Reshaping an antibody Fv against a DUF1893 protein

The target is a DUF1893 domain-containing protein from Entotheonella.

Target sequence: MNESTLTMLRDGVPIFTSYGNWLHPLFELEDYLAEHPVQPEHLVLQDKIIGKAAALLINRLEFRTVKVGILSRPGEVVLKSHGIDYTYGQIVTWQDTYRKLALNYDRLPEIRKGGHV

Starting heavy (HC) and light (LC) variable domains: VH: EVQLQESGPSLVKPSQTLSLTCSVTGDSNTSRYRSWIRKFPGNKLEYMGYIKYSHSTRYHPSLKSRISITRDTSKNQYYLQLNSVTTEDTATYYCARPRKGYWGQGTSVTVSS VL: DIVLTQSPATLSVTPGDSVSLSCRASQSILGALHWYQQKSHESPRLLIKYAGSSLSGIPSRFSGSGSGTDFTLSINSVETEDFGMYFCQQTMGKPWTFGGGTKLEIK

In silico complex, binder last:
Amino acid sequence: MNESTLTMLRDGVPIFTSYGNWLHPLFELEDYLAEHPVQPEHLVLQDKIIGKAAALLINRLEFRTVKVGILSRPGEVVLKSHGIDYTYGQIVTWQDTYRKLALNYDRLPEIRKGGHV
Amino acid sequence: EVQLQESGPSLVKPSQTLSLTCSVTGDSNTSRYRSWIRKFPGNKLEYMGYIKYSHSTRYHPSLKSRISITRDTSKNQYYLQLNSVTTEDTATYYCARPRKGYWGQGTSVTVSS
Amino acid sequence: DIVLTQSPATLSVTPGDSVSLSCRASQSILGALHWYQQKSHESPRLLIKYAGSSLSGIPSRFSGSGSGTDFTLSINSVETEDFGMYFCQQTMGKPWTFGGGTKLEIK
């Protein structure tokens, strides 16, 4: 039961949980949101690690509140620039101790906000 | 199981409005996005747009001035209107939720005098 | 618009060959790329979503890879039922777009 990488909460109660790595939990969450009548702007997203790519996807999914374990500085820039409320356990530079896909994607070009269909 | 079925005319004259219906069975209409996609002669696919449960829509920019997607939740149906058609709108039209793997059989529409 | 360029346009192979189909995006789409197969007289069939996620009911000979701008669909040991059109689709940026397709045909 440890190793959850992403959880979406309604009033403190998990309603979606993923154990996938890198960006896959956010893609799984996108599929979940397409199937369920939930409004991400009223929910809390808890994510173990957020880099730039993950932060861009989180904004694309219209989340407004995020709790992060480990946040990269490029990820923080994205969250701040889109007005997303966030808390974190630690902040790291892009090249600190993590090489997970989400942090490795921090150097990708800026991605325009996408839609869901 | 989940079934989507397109219905409407197979022949439309230029300058008229193309109207298609997608009938949905086995899939809840209340919480799901509904899409229209078309395939032109020559196998080019175009994502035309979608409608959300909230009736909010999003359209391909090239179609925005002439397309309307609407839904009727009580009938489990959703609709495509494409105004002012030309021969370049000749295509097979699909209603779909493509990333769930749900596609209608497609309906062939020819725009011709 | 994000343009997806598929290559080659046509791929002629003998059953049993292994092949790779390319899809290249004009800008990064991270992993928001999906692969479809369409055989003659059929609706498109979803093969792979999110670059490499396998789907129930899809033969294991189909696999996807790539991220960013360069993506590949691989078919190990092509079978006769695999001939047809293959399309990639991106869902990262609006409007969502499809590639021009690759036709897989018998040599």
């Amino acid at each position: 039961m440890n190793e959850s990488t992403l959880t979406m909460l309604r009033d403190g109660v998990p309603i979606f949980t993923s154990y996938g790595n890198w960006l896959h939990p956010l893609f799984e969450l996108e599929d979940y949101l397409a199937e369920h009548p939930v409004q991400p702007e009223h929910l809390v997203l808890q994510d173990k690690i957020i880099g730039k790519a993950a932060a861009l996807l989180i904004n694309r999914l219209e989340f407004r509140t995020v709790k992060v374990g480990i946040l990269s500085r490029p990820g923080e820039v994205v969250l701040k620039s889109h007005g997303i409320d966030y808390t974190y356990g630690q902040i790291v530079t892009w090249q600190d101790t993590y090489r997970k896909l989400a942090l490795n994607y921090d150097r990708l070009p800026e991605i325009r906000k996408g839609g869901h269909v | 199981e989940v079934q989507l079925q397109e219905s409407g005319p197979s022949l439309v004259k230029p300058s008229q409005t193309l109207s298609l219906t997608c009938s949905v069975t086995g899939d809840s209409n209340t919480s799901r996005y509904r899409s229209w996609i078309r395939k032109f002669p020559g196998n080019k696919l175009e994502y035309m747009g979608y409608i959300k449960y909230s009736h909010s829509t999003r359209y391909h920019p090239s179609l925005k001035s002439r397309i309307s997607i609407t839904r009727d939740t009580s009938k489990n149906q959703y609709y495509l209107q494409l105004n002012s058609v030309t021969t370049e709108d000749t295509a097979t039209y699909y209603c779909a939720r493509p990333r769930k793997g749900y596609w209608g059989q497609g309906t062939s529409v020819t725009v011709s005098s | 618009d994000i343009v997806l360029t598929q290559s080659p346009a046509t791929l002629s192979v003998t059953p049993g060959d292994s092949v790779s189909l390319s899809c290249r995006a004009s800008q990064s789409i991270l992993g928001a790329l999906h692969w479809y197969q369409q055989k003659s007289h059929e609706s498109p069939r979803l093969l792979i979503k999110y670059a490499g996620s396998s789907l129930s009911g899809i033969p294991s000979r189909f696999s996807g890879s790539g991220s960013g701008t360069d993506f590949t669909l691989s078919i190990n040991s092509v079978e006769t039922e695999d001939f047809g059109m293959y399309f990639c689709q991106q869902t990262m940026g609006k409007p969502w777009t499809f590639g021009g397709g690759t036709k897989l045909e018998i040599k």

Nothing here was measured at the bench: every structure and outcome comes from a predictive model.

The first variant combines HC Arg99Pro with LC Met92Phe (numbering runs sequentially along each chain) and is predicted to stabilize the complex. In HC CDR3, proline gives up salt bridges to the target's Glu30 and Asp31. In LC CDR3, phenylalanine keeps methionine's contacts with target Leu57 and Arg60, reaches Leu56, and hydrogen bonds to Arg60 through its backbone. The binder also shifts, pairing HC Lys52 with target Glu62. A broad ring plausibly suits the two leucines, though neither change can be credited alone. Both enter the working design.

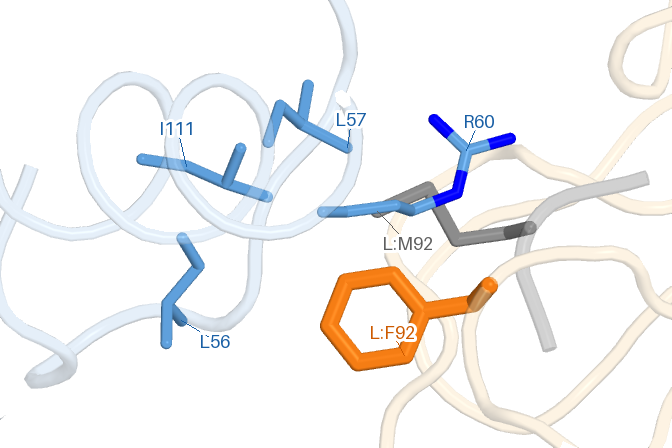
LC Met92Phe beside target Leu56, Leu57 and Arg60, with the old side chain gray, the new one orange and the target blue. Throughout, dashed lines are the polar contacts of just the one model drawn; the text follows the consensus of the predictions, so the two can differ.

LC Leu30Ile, in CDR1, gives a predicted gain in stability and is kept. Both side chains rest against Ala53, Leu56 and Leu57, a hydrophobic patch on a target helix. Isoleucine branches closer to the backbone and may fit more snugly, but the unchanged contacts do not explain the gain.

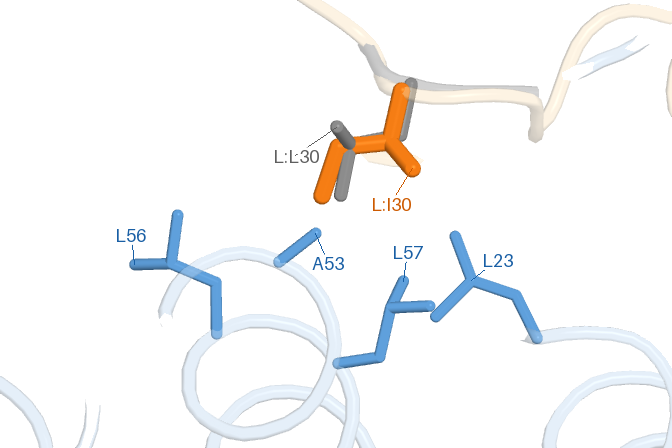
LC Leu30Ile with target Leu23, Ala53, Leu56 and Leu57.

Together, HC Ser31Asn and HC Lys100Ser are predicted to destabilize the complex severely. In the working design, Ser31 of CDR1 hydrogen bonds to the backbone of target His36 and touches Pro37, while Lys100 lies against target Glu35. The variant has no reliable placement on the target. Losing a long, positive side chain beside a glutamate could be responsible, as could disturbing the serine's bond. Both changes are dropped.

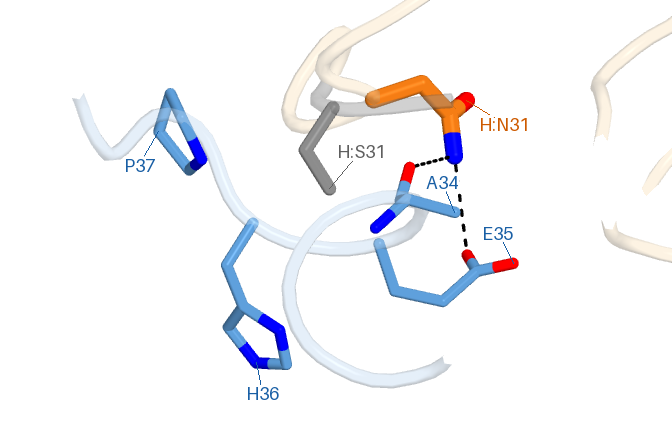
HC Ser31Asn near target Ala34, Glu35, His36 and Pro37.

HC Ser31Asp with LC Tyr50His leaves predicted stability about level, so the working design stays. Aspartate loses serine's contacts and only grazes target Ala34. Histidine, in LC CDR2, still sits against target Phe27 and Glu30 and hydrogen bonds to Asp31, but lacks tyrosine's bond to Glu30. The binder moves, and LC Phe92 loses its backbone bond to target Arg60. Evidently these hydrogen bonds are not all indispensable.

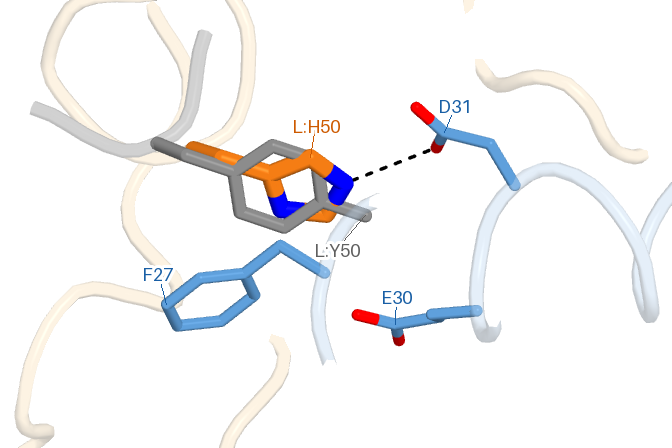
LC Tyr50His with target Phe27, Glu30 and Asp31.

Pairing HC Lys100Ile with LC Ile30Glu is predicted to be strongly destabilizing, and neither is retained. The model can no longer place the binder with confidence. Glutamate puts a charge where isoleucine covered target Ala53, Leu56 and Leu57, which is likely costly. The lysine beside target Glu35 disappears too, so the blame cannot be divided.

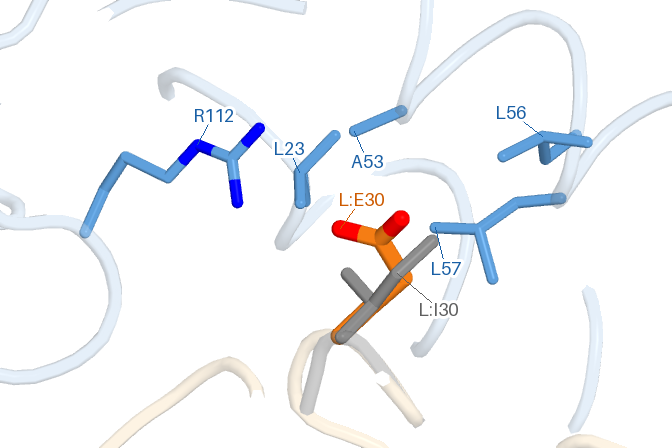
LC Ile30Glu, overlaid on the earlier pose, with target Leu23, Ala53, Leu56 and Leu57.

LC Ile30Gln plus LC Phe92Leu also brings a large predicted destabilization and is discarded. The original residues both contact target Leu56 and Leu57. Making one polar and the other smaller probably weakens the packing on this patch from two sides, though the variant yields no dependable structure to inspect.

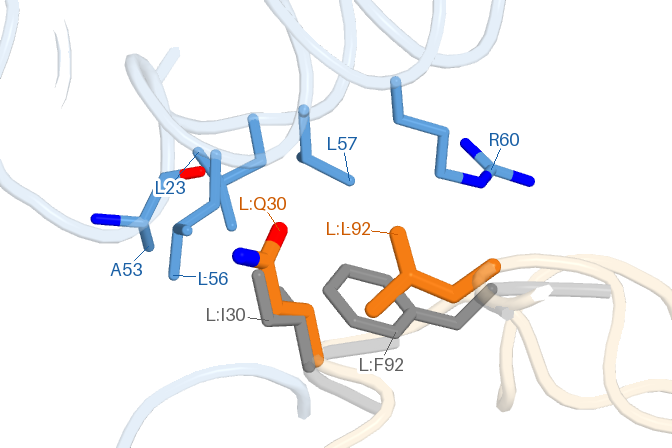
LC Ile30Gln and Phe92Leu, overlaid on the earlier pose, with target Ala53, Leu56, Leu57 and Arg60.

On its own, LC Tyr50Met is predicted to destabilize the complex sharply, so tyrosine stays. Its ring lies against target Phe27 and Glu30, and it hydrogen bonds to Glu30 and Asp31. With methionine, no convincing binding mode emerges. A flexible, nonpolar chain may be a poor neighbor for two carboxylates that tyrosine and histidine can meet with polar groups.

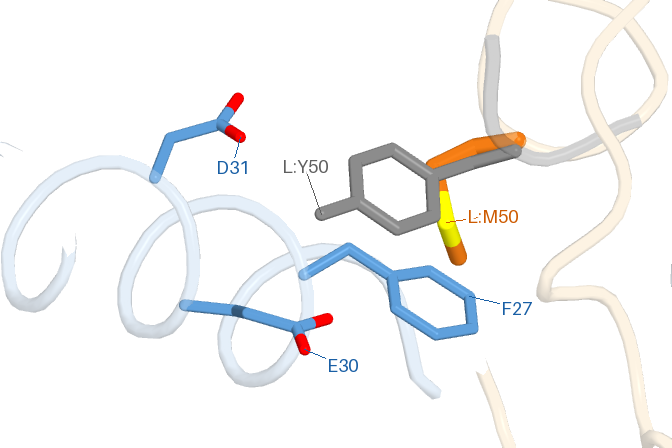
LC Tyr50Met, overlaid on the earlier pose, with target Phe27, Glu30 and Asp31.

The variant carrying HC Tyr53Phe and LC Ile30Val is predicted to destabilize the complex and is set aside. In HC CDR2, tyrosine touches target Pro37, whereas phenylalanine makes no lasting contact. Valine, one carbon shorter than isoleucine, keeps target Ala53 and Leu57 but misses Leu56. The binder shifts, and LC Tyr50 loses its bond to Asp31. Either trimmed side chain could account for the decline.

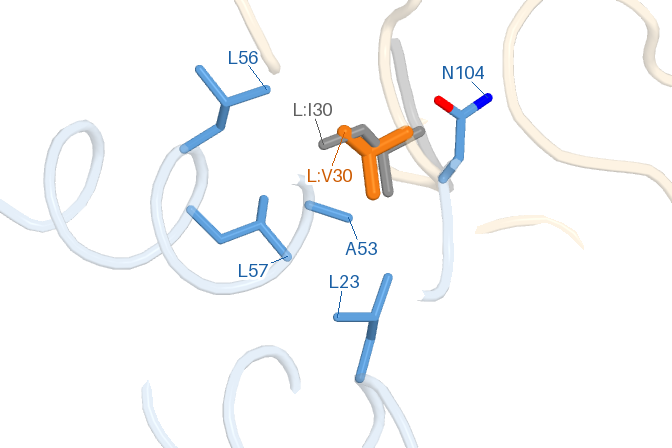
LC Ile30Val with target Ala53, Leu56 and Leu57.

HC Arg32Tyr and HC Tyr33Gly, adjacent in CDR1, together cause a steep fall in predicted stability and are rejected. Arg32 forms a salt bridge with target Glu35 that tyrosine cannot replace. Tyr33 has no consistent target contact, but glycine there might loosen the loop. The resulting placement is too uncertain to say which matters more.

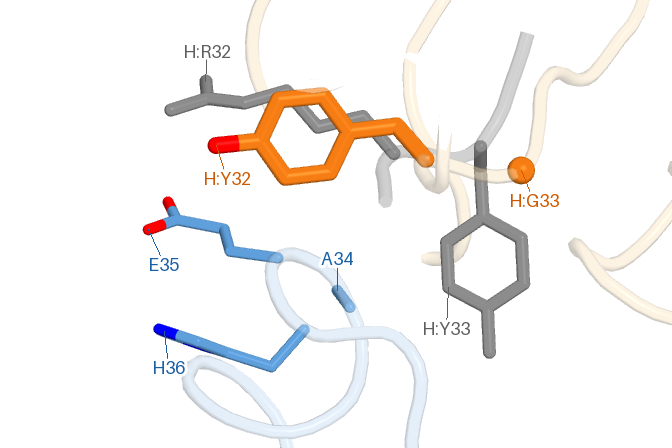
HC Arg32Tyr and Tyr33Gly near target Ala34, Glu35 and His36.

Combining HC Ser31Lys with LC Gly31Met is predicted to stabilize the complex. Lysine trades serine's contacts at target His36 and Pro37 for packing and a salt bridge with Glu35. Methionine reaches target Trp22 and Phe27, where glycine only brushed Phe27. Each makes chemical sense, a positive charge facing an acid and a greasy chain facing aromatic rings, but their contributions cannot be separated. The binder settles into a new position, and both changes join the working design.

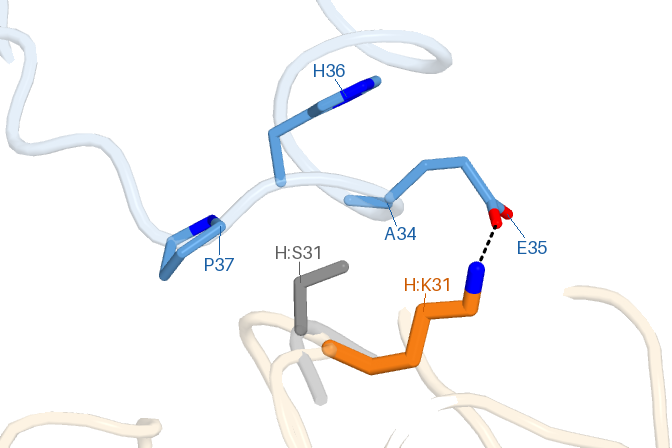
HC Ser31Lys with target Ala34, Glu35, His36 and Pro37.

With HC Arg32Gly, the prediction is a less stable complex, and the change is dropped. In the current arrangement, arginine lies along target Leu33, Ala34 and Pro40 and forms a salt bridge with Glu62. Glycine preserves only a backbone hydrogen bond to Ala34. The binder moves and neighboring HC Lys31 loses Glu35, suggesting that a substantial side chain at 32 helps seat this loop.

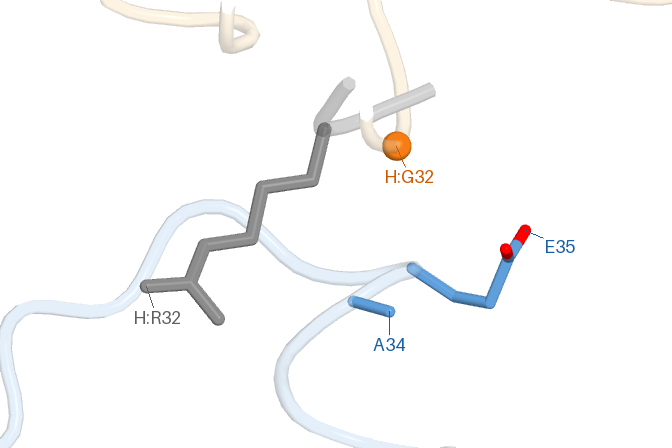
HC Arg32Gly, with the old binder overlaid on the new pose, near target Ala34 and Glu35.

LC Tyr50Asn makes little difference to predicted stability and is not adopted. Asparagine touches target Phe27 but loses the hydrogen bonds to Glu30 and Asp31. Nearby, LC Met31 gains target Leu23 while LC Ile30 loses Leu56. So neither the ring nor its bonds seem essential. Polarity may be why asparagine is tolerated and methionine is not, but the contacts leave that unresolved.

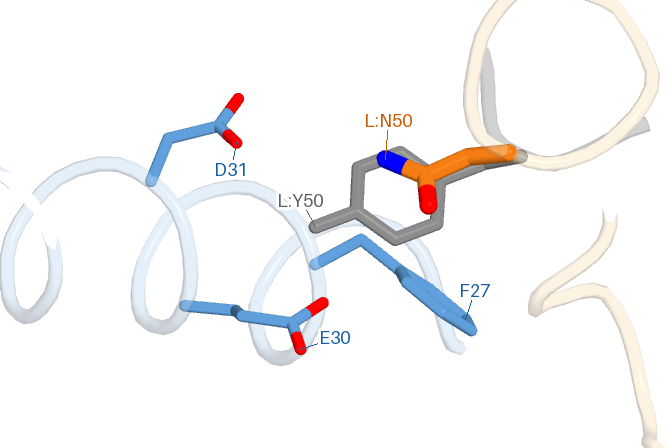
LC Tyr50Asn with target Phe27, Glu30 and Asp31.

LC Ile30Ser alongside LC Phe92His is predicted to destabilize the complex heavily, and the working design stands. Isoleucine was covering target Ala53, Leu56, Leu57 and Val117, with phenylalanine against Leu57 and Arg60. Both replacements are smaller and more polar, and the model finds no trustworthy fit. The likely cause is again lost hydrophobic packing around Leu57.

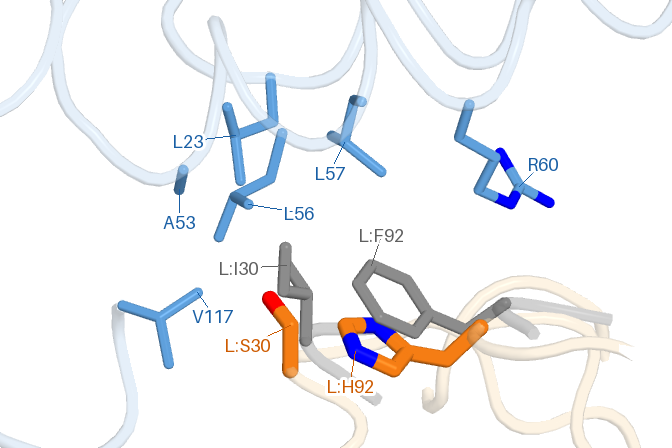
LC Ile30Ser and Phe92His, overlaid on the earlier pose, with target Ala53, Leu56, Leu57, Arg60 and Val117.

LC Ala32Val, in CDR1, is predicted to stabilize the complex and is carried forward. Alanine hardly reaches target Arg60, while valine packs against it. Arginine has a hydrocarbon stretch below its charged tip, and two extra methyl groups may fill a gap beside it.

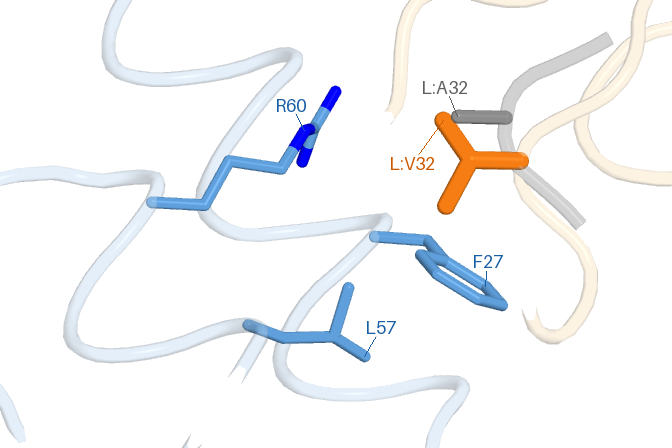
LC Ala32Val with target Phe27, Leu57 and Arg60.

At the same position, LC Val32Glu is predicted to destabilize the complex greatly, so valine remains. Although glutamate could in principle pair with target Arg60, valine's packing gives way to a binder with no credible docking position. The site probably favors a compact nonpolar group, with target Phe27 and Leu57 too close for a charge to be comfortable.

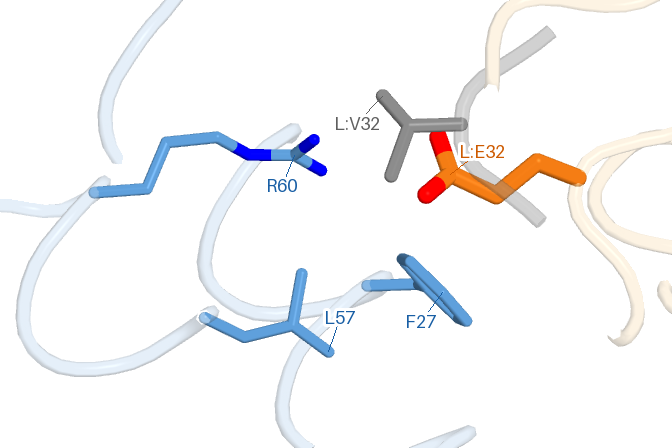
LC Val32Glu with target Phe27, Leu57 and Arg60.

HC Arg32Met is roughly neutral for predicted stability and is not taken up. Arginine's contact with target Pro40 and salt bridge to Glu62 are exchanged for packing on Ala34 and Pro37 and a backbone hydrogen bond to Ala34. Set beside the glycine result, this suggests that a long side chain matters more here than its charge.

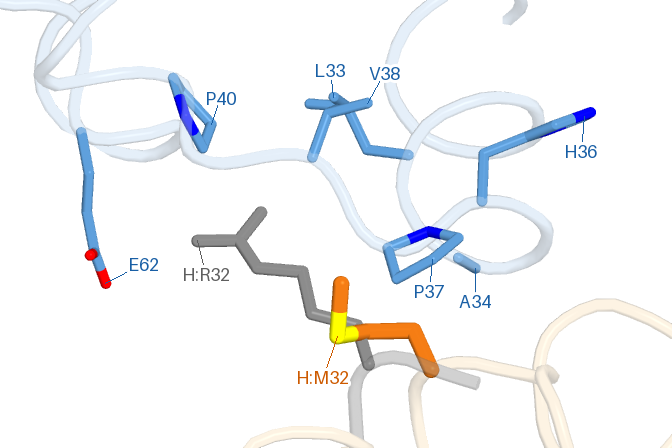
HC Arg32Met with target Ala34, Pro37, Pro40 and Glu62.

The best design overall carries HC Ser31Lys and Arg99Pro with LC Leu30Ile, Gly31Met, Ala32Val and Met92Phe. It is predicted to form a far more stable complex than the starting design, with a confidently modelled interface.

Final sequences: VH: EVQLQESGPSLVKPSQTLSLTCSVTGDSNTKRYRSWIRKFPGNKLEYMGYIKYSHSTRYHPSLKSRISITRDTSKNQYYLQLNSVTTEDTATYYCARPPKGYWGQGTSVTVSS VL: DIVLTQSPATLSVTPGDSVSLSCRASQSIIMVLHWYQQKSHESPRLLIKYAGSSLSGIPSRFSGSGSGTDFTLSINSVETEDFGMYFCQQTFGKPWTFGGGTKLEIK

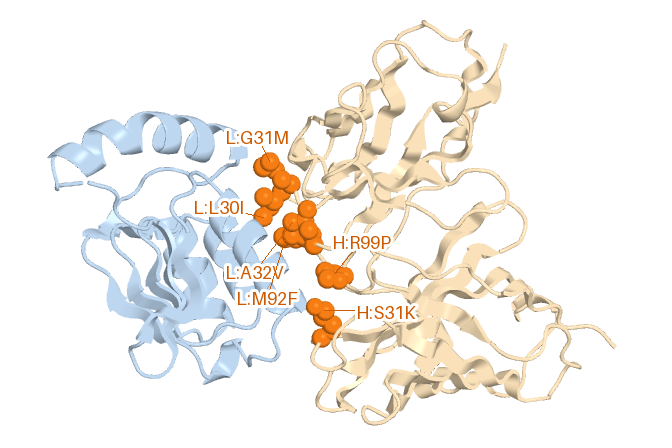
The final complex, with the target pale blue, the binder pale orange and side chains that differ from the start as orange spheres.

The predictions favor a binder that covers the target's Ala53, Leu56, Leu57 and Arg60 with nonpolar side chains: isoleucine at LC 30, valine at LC 32 and phenylalanine at LC 92. Target Phe27 is met by methionine at LC 31 and tyrosine at LC 50, where polar alternatives are tolerated. Around this core, the favored design answers acids with positive residues: HC Lys31 and Arg97 at Glu35, HC Lys100 and LC Lys49 at Asp31, and HC Arg32, HC Lys52 and LC Lys94 at Glu62. HC 32 appears to need length more than charge.

The predictions argue against glutamate at LC 32, methionine at LC 50 and glycine at HC 32. They also discourage polar or shorter residues at LC 30 and 92 and the loss of HC Lys100, although those were tested only in combination with other changes.